Binding this site on a MarR family transcriptional regulator from Actinomycetes means covering a surface where acidic and basic side chains lie among threonines and small nonpolar residues. Polar groups give up water when they are buried, so a binder has to offer them new partners while fitting a surface built from helices, strands and loops.

Target sequence: MLLTLPGFLDAQLQRDEDLSLFGYLVMAGLSDAPERTLRMSELAVLTQGSLSRLSHAVAKLERNGWVERRPCPGNGRVTIATLTDAGTAKLVAAAPGHVAAVRRLVTDPLGPELFARLGEASRRILDVTAGPGYPAIPRRAEERTDDRTDDRADDRTDNGADNGA

The starting binder is an antibody Fv: VH: QVQLVQSGAEVKKPGASVKVSCKAFGYTYNPNAVHWVRQAPGQGLEWVGWIILGDGNTNYAQKFQGRVTMTRDTSISTAYMELSRLRSDDTAVYYCARFPETFTSRFIWGQGTMVTVSS VL: DIQMTQSPSSVSASVGDRVTIACRASESVRNNLNWYQQRPGKAPQLLIYAASKLASGVPSRFSGSGSGTDFTLTINSLQPEDFATYYCQQHYLLILTFGGGTKLEIK

Modelled complex:
Amino acid sequence: MLLTLPGFLDAQLQRDEDLSLFGYLVMAGLSDAPERTLRMSELAVLTQGSLSRLSHAVAKLERNGWVERRPCPGNGRVTIATLTDAGTAKLVAAAPGHVAAVRRLVTDPLGPELFARLGEASRRILDVTAGPGYPAIPRRAEERTDDRTDDRADDRTDNGADNGA
Amino acid sequence: QVQLVQSGAEVKKPGASVKVSCKAFGYTYNPNAVHWVRQAPGQGLEWVGWIILGDGNTNYAQKFQGRVTMTRDTSISTAYMELSRLRSDDTAVYYCARFPETFTSRFIWGQGTMVTVSS
Amino acid sequence: DIQMTQSPSSVSASVGDRVTIACRASESVRNNLNWYQQRPGKAPQLLIYAASKLASGVPSRFSGSGSGTDFTLTINSLQPEDFATYYCQQHYLLILTFGGGTKLEIK
């Protein structure tokens, strides 16, 4: 499941929207951020990608006019990424088909009760692997998507917000 | 300095069409939406829709589907809104606006274009 | 569509008063909420963006708060130039919805 499900979702987005799953997650992460803007370092953490992988993905999104990178105002050594209006429109256009794919592959087979239990199980594991008492994963874990649901923090509260967006 | 300048006031009869222009100054990259918002006399603000200047993609409020067409000419940084089959209740000031900006939070409005529909 | 409910529809106040205007969204708009001031015969002018951030040149007597569905504009120590109509506006995912407006009148 963890090794294969991202591949099915990626194939759906590539087929339907000419968009990788990682590119979709980058755009979705920016869409949820204040002013649709994050530092590249923050976006890398949010998407669980290396800065190199993220920079490559963002370059593709920039060529389409969906994301822009600029020096941070007041600190030119820090790069920020912003989701453009065109990028927001693309994300909104892509979302119905992607949500339908998530429903077909994940939520419909599970039903609401088992889906909620999967969310709780996932949250407990994430609390261990993302907590201060456990080292950052040396290699990126299997790429997670917003459609994997419950990334809620446990009692450690370090990023206490599970983004249920 | 970014500035939006709109075409002048129009007086139209019911059943006619009107086309309002919105020219951007100090603006060279067009991934942004231009929104159109109207305000009838003594009334609140009502969103009409948007156009993405770079690719021409549009989204119209449900109330205006079928009567509004938004276009642009990127060579002169100008967006257009055309409203057809005008009625007396289309009498309003029509604004173009940009929000948000992709890098800076410069939210700007055009000066407004009064469109009067009367027999 | 996300509906925006703004209250009160009007308020009478004196110079120096503190005024609070509320705005409620029918579903979460995160912090994608702006506040505008509109004087008679003029285009709306941005006061607050991202729910709580002052636009350039806006006096510090204006403040915004809230997130998700419930938002508040506060004007401390009203000045004569503050008598105008105020609108909230959400822009979550590029769909714009405005509140009905609050007319602030001199008592």

Binder residues are marked HC (heavy chain) or LC (light chain), and unmarked residues belong to the target. Numbering runs sequentially along each chain and follows no antibody scheme. All structures and outcomes here are computed by a structure prediction model rather than measured, and real binding may differ.

## Candidate 1: HC P31N

In CDR-H1, HC P31 rests against T84 and shares a backbone hydrogen bond with A86. With asparagine here, predicted affinity increases, and this candidate becomes the working design.

HC N31 keeps both contacts, reaches G65, and adds hydrogen bonds to E68 and the backbone of D85, while HC I52 loses touch with D85. The gain plausibly comes from the new bonds, since asparagine has side-chain and backbone donors that proline lacks.

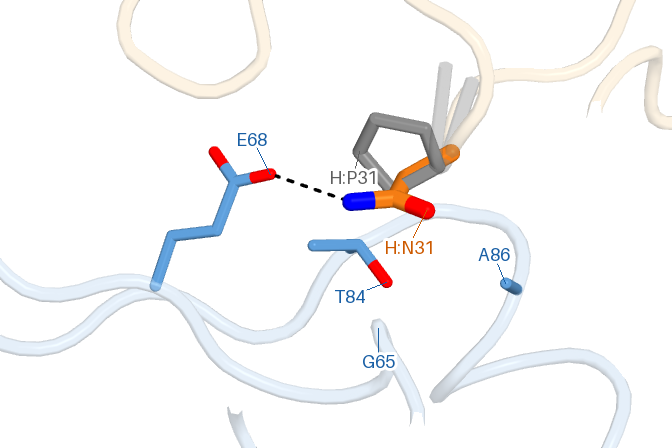
HC P31N beside G65, E68, T84 and A86, with the old side chain in gray, the new one in orange and target residues in blue. Throughout, dashed lines are the polar contacts of just the one model drawn; the description keeps to bonds found in a majority of the models.

## Candidate 2: LC L94Y

LC L94, in CDR-L3, lies against the helical residues D85, T88 and A89. Tyrosine in its place gives a much poorer predicted binder, which the model cannot place reliably on the target. The ring may be too large for the space that leucine fills.

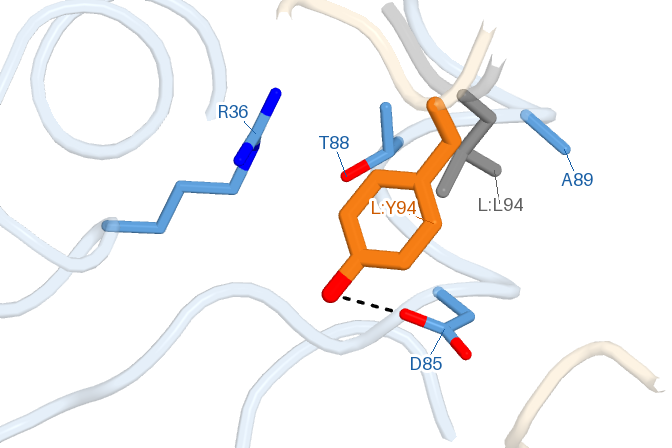
LC L94Y with R36, D85, T88 and A89.

## Candidate 3: HC I52V

This substitution removes one carbon from HC I52, a CDR-H2 residue that touches A86. The result is a large predicted loss.

Valine still reaches A86, but the binder shifts. HC N32 loses a hydrogen bond to the backbone of D85, and HC E101 gains a salt bridge with R36. Isoleucine may help set the binder's position, although the local contacts do not explain so large an effect.

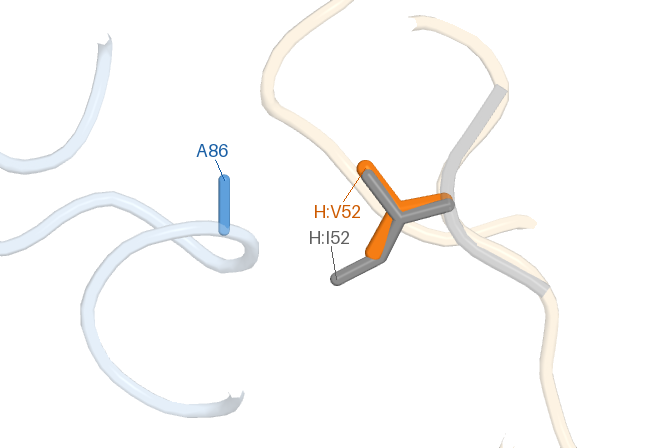
HC I52V next to A86, with the old binder laid onto the new pose.

## Candidate 4: HC W50N + LC L93Y

HC W50 in CDR-H2 contacts A89, and LC L93 in CDR-L3 contacts V92. Replacing them with asparagine and tyrosine is predicted to destabilize the complex severely.

No dependable bound arrangement emerges. Two nonpolar contacts are altered at once, so this candidate cannot show how much each substitution costs.

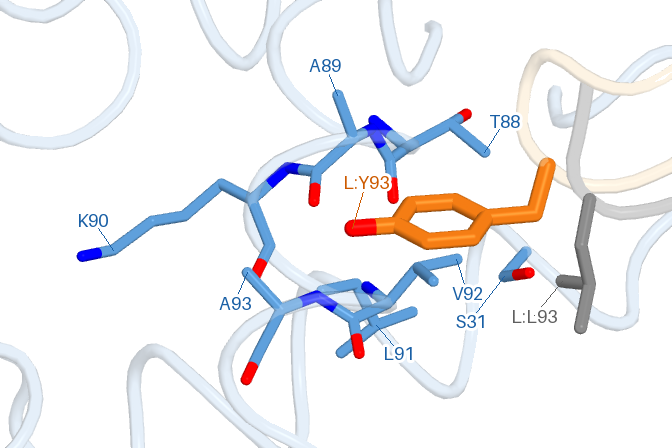
LC L93Y, overlaid on the earlier pose, with S31, T88, A89, V92 and neighboring target residues.

## Candidate 5: HC W50L

Here leucine replaces the tryptophan that covers A89, with no other change. Predicted affinity decreases.

HC L50 makes no consistent contact with the target, and a renewed contact between HC I52 and D85 does not compensate. Nonpolar character alone seems insufficient, as the position probably needs the reach of the indole ring.

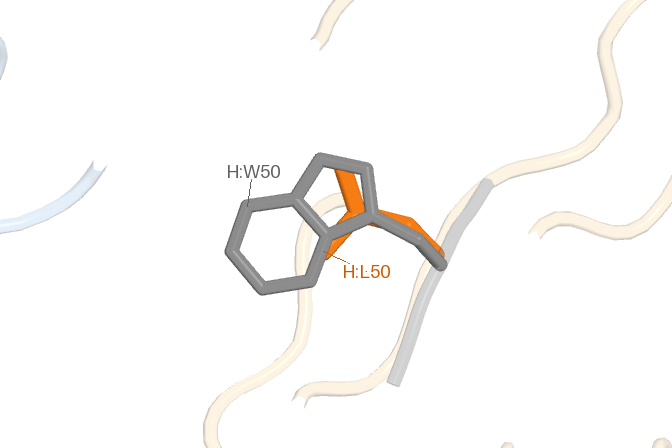
HC W50L, with the old binder laid onto the new pose and no target residue near enough to draw.

## Candidate 6: LC L93N

The leucine against V92 becomes asparagine, which is similar in size but polar. This is a far poorer predicted binder, and its position on the target is uncertain. Valine's side chain offers an amide no hydrogen bond, so the substitution likely gives up hydrophobic contact for nothing in return.

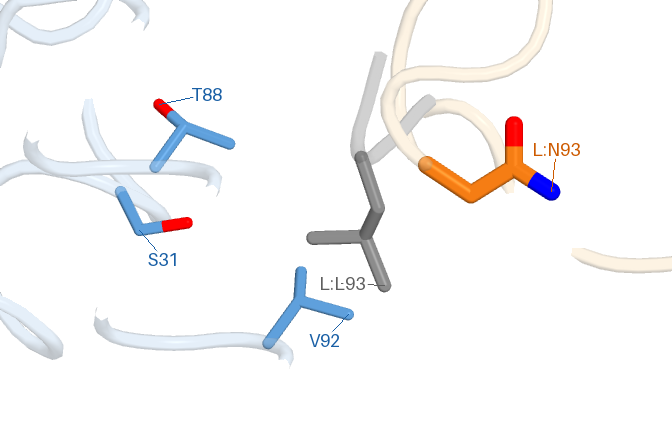
LC L93N, overlaid on the earlier pose, near S31, T88 and V92.

## Candidate 7: HC N31L

HC N31 touches G65 and T84, hydrogen bonds to E68, and pairs through its backbone with D85 and A86. Changing it to leucine sharply decreases predicted affinity.

The model finds no convincing complex. Leucine's side chain cannot hydrogen bond, and it may cover polar target groups without satisfying them.

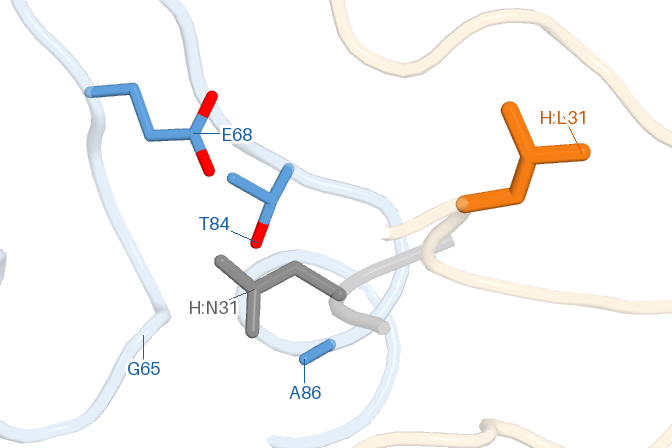
HC N31L, overlaid on the earlier pose, among G65, E68, T84 and A86.

## Candidate 8: HC A33I

HC A33, in CDR-H1, sits against D85 and hydrogen bonds to it through the backbone. Isoleucine brings a large predicted loss, with no well-defined binding mode. A bulky, branched side chain probably keeps the backbone from approaching the aspartate.

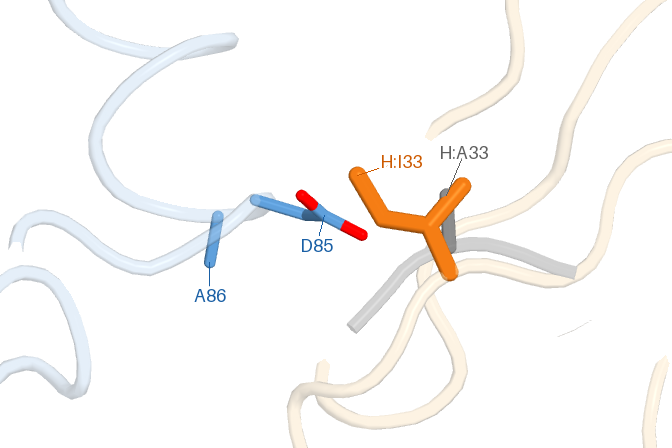
HC A33I, overlaid on the earlier pose, beside D85 and A86.

## Candidate 9: LC L94N

Asparagine replaces the leucine that spans D85, T88 and A89. The substitution is predicted to destabilize the complex greatly, and the binder no longer settles in a reliable position. Since size changes little, the likely cause is the loss of nonpolar surface against the helix.

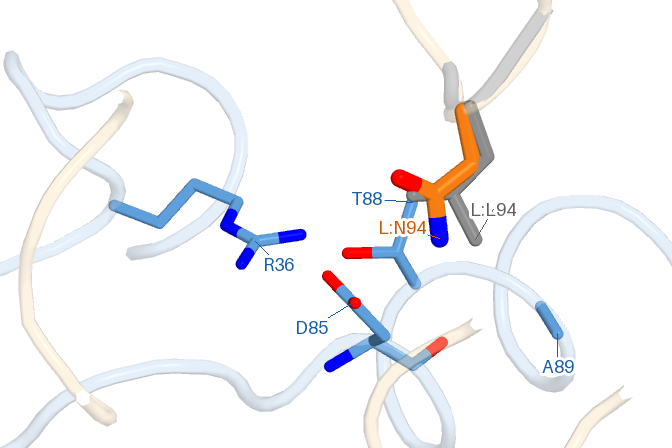
LC L94N, overlaid on the earlier pose, with R36, D85, T88 and A89.

## Candidate 10: LC R30L

LC R30, in CDR-L1, forms a salt bridge with D32. With leucine, predicted affinity is essentially unchanged, and the working design keeps arginine.

LC L30 still touches D32, while LC Y92 gains a hydrogen bond to it and LC N31 meets P34. These contacts may offset the missing salt bridge, or the bridge may contribute little, as is common for exposed ion pairs.

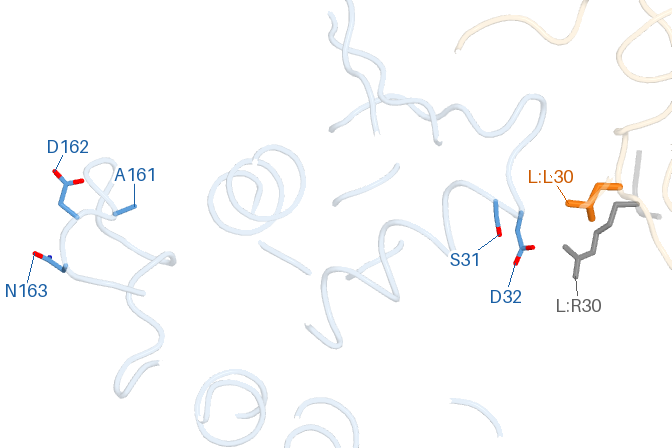
LC R30L with S31, D32 and the target's A161 to N163.

## Candidate 11: HC F103S + LC L94G

In the working design, HC F103 of CDR-H3 lies across E68, R69, R70, I80 and T82, while LC L94 meets D85, T88 and A89. Shrinking them to serine and glycine yields a much poorer predicted binder.

The modelled complex is too uncertain to assign contacts. Both substitutions remove packing surface, and this pair alone cannot separate their effects.

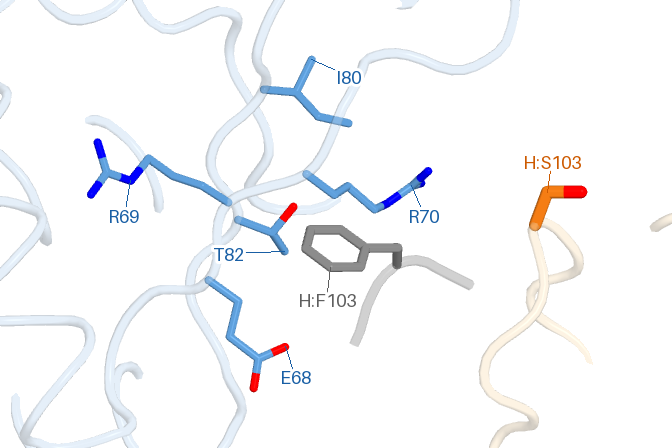
HC F103S, overlaid on the earlier pose, with E68, R69, R70, I80 and T82.

## Candidate 12: LC L94G

The glycine substitution now comes alone, removing the side chain that contacts D85, T88 and A89. Predicted affinity decreases steeply, again without a trustworthy placement.

LC L94G is therefore enough to explain the previous result, leaving the effect of HC F103S unknown. Taken together, tyrosine, asparagine and glycine suggest that this spot needs a medium-sized aliphatic side chain.

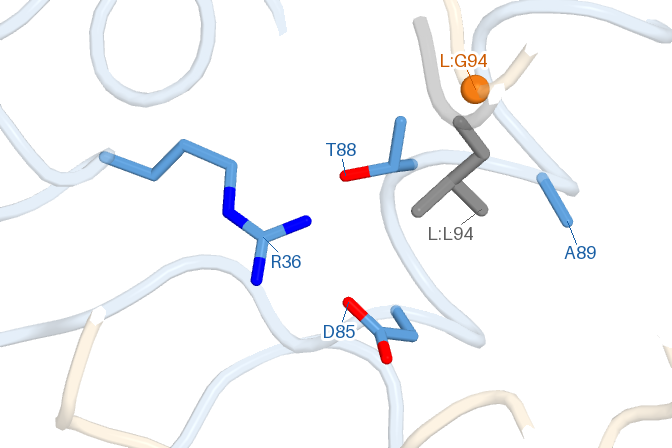
LC L94G, overlaid on the earlier pose, near R36, D85, T88 and A89.

## Candidate 13: HC F99R

HC F99, in CDR-H3, only grazes D85. Arginine here is predicted to stabilize the complex and joins HC N31 in the working design.

HC R99 forms a salt bridge with D85, though it also comes near the positive charge of R36. Pairing an aspartate that the binder already surrounds appears to outweigh that repulsion.

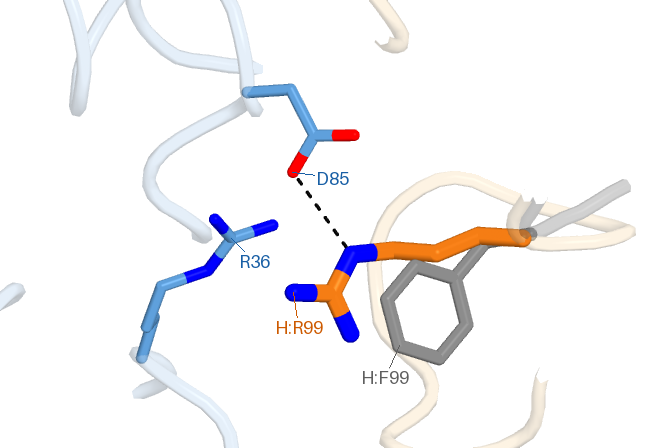
HC F99R with R36 and D85.

## Candidate 14: HC T102Q + HC F103N

Further along CDR-H3, HC T102 hydrogen bonds to E68 and contacts E68, T82 and T84, while HC F103 now rests on R70 and T82. The double substitution gives a predicted gain, and both changes enter the working design.

HC Q102 retains the E68 and T84 interactions and adds a hydrogen bond from its backbone to R36. HC N103 hydrogen bonds to R70, and neither residue keeps the T82 contact. Amides may suit these charged strands better than the packing they replace, but neither substitution can be credited separately.

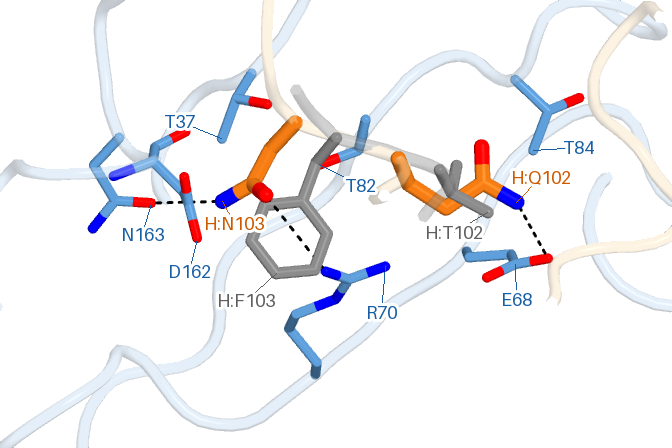
HC T102Q + HC F103N with target residues including T37, E68, R70, T82 and T84.

## Candidate 15: HC N31R

Arginine replaces the asparagine that touches G65 and T84 and bonds to E68, D85 and A86. The candidate is a comparable predicted binder, so asparagine stays.

HC R31 hydrogen bonds to the backbones of G65 and A86 but drops the bonds to E68 and D85. HC N32 also lets go of D85, while HC I52 touches it and HC Q102 gains bonds to R36 and the D85 backbone. Arginine seems to support an alternative polar network, which leucine could not supply.

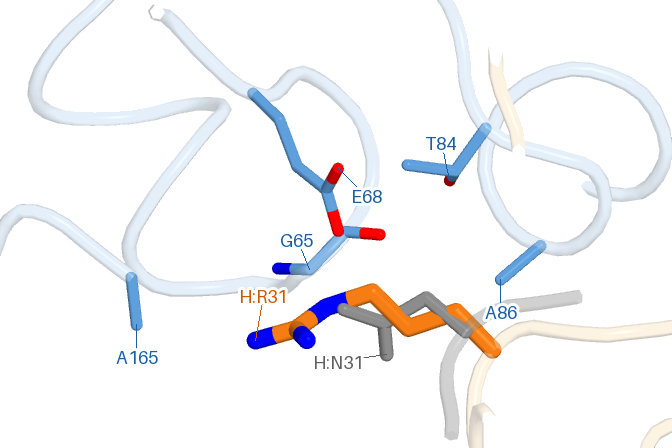
HC N31R beside G65, E68, T84, A86 and A165.

## Candidate 16: LC L93F

Phenylalanine takes the place of the leucine on V92, and the outcome is a predicted loss.

LC F93 still contacts V92, so the contacts offer no clear explanation. A flat ring may fit less well than leucine while preserving the nonpolar character that asparagine gives up at greater cost.

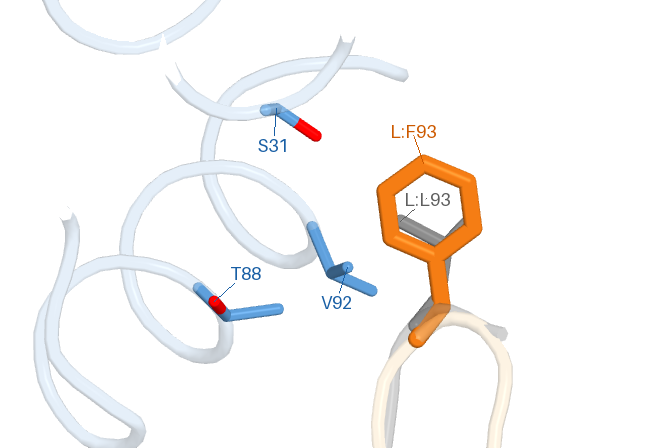
LC L93F near S31, T88 and V92.

## What the predictions favor

The best design overall is candidate 14, which carries HC P31N + HC F99R + HC T102Q + HC F103N. It is a far better predicted binder than the start, with an interface modelled at moderate confidence.

Final sequence: VH: QVQLVQSGAEVKKPGASVKVSCKAFGYTYNNNAVHWVRQAPGQGLEWVGWIILGDGNTNYAQKFQGRVTMTRDTSISTAYMELSRLRSDDTAVYYCARRPEQNTSRFIWGQGTMVTVSS VL: DIQMTQSPSSVSASVGDRVTIACRASESVRNNLNWYQQRPGKAPQLLIYAASKLASGVPSRFSGSGSGTDFTLTINSLQPEDFATYYCQQHYLLILTFGGGTKLEIK

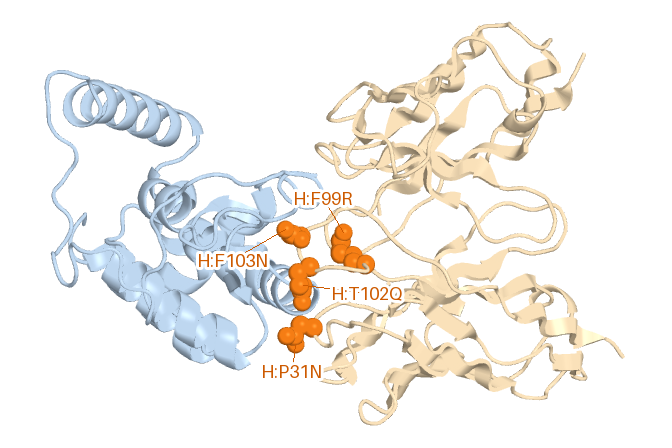
The whole final complex, with the target in pale blue, the binder in pale orange and side chains that differ from the start as orange spheres.

The predictions favor a polar network around D85 and E68. It uses a hydrogen-bonding side chain at HC 31 (asparagine or arginine), a small residue at HC 33, and arginine at HC 99 to pair with D85. HC Q102 and HC N103, favored as a pair, extend the network to R36 and R70.

Along the helix from A86 to V92, the predictions favor closely fitted nonpolar side chains: HC I52, HC W50, LC L93 and LC L94. The salt bridge from LC R30 appears replaceable. The changes to avoid are shrinking HC 50 or HC 52, adding bulk at HC 33, placing leucine at HC 31, removing the side chain at LC 94, and making LC 93 or LC 94 polar or aromatic.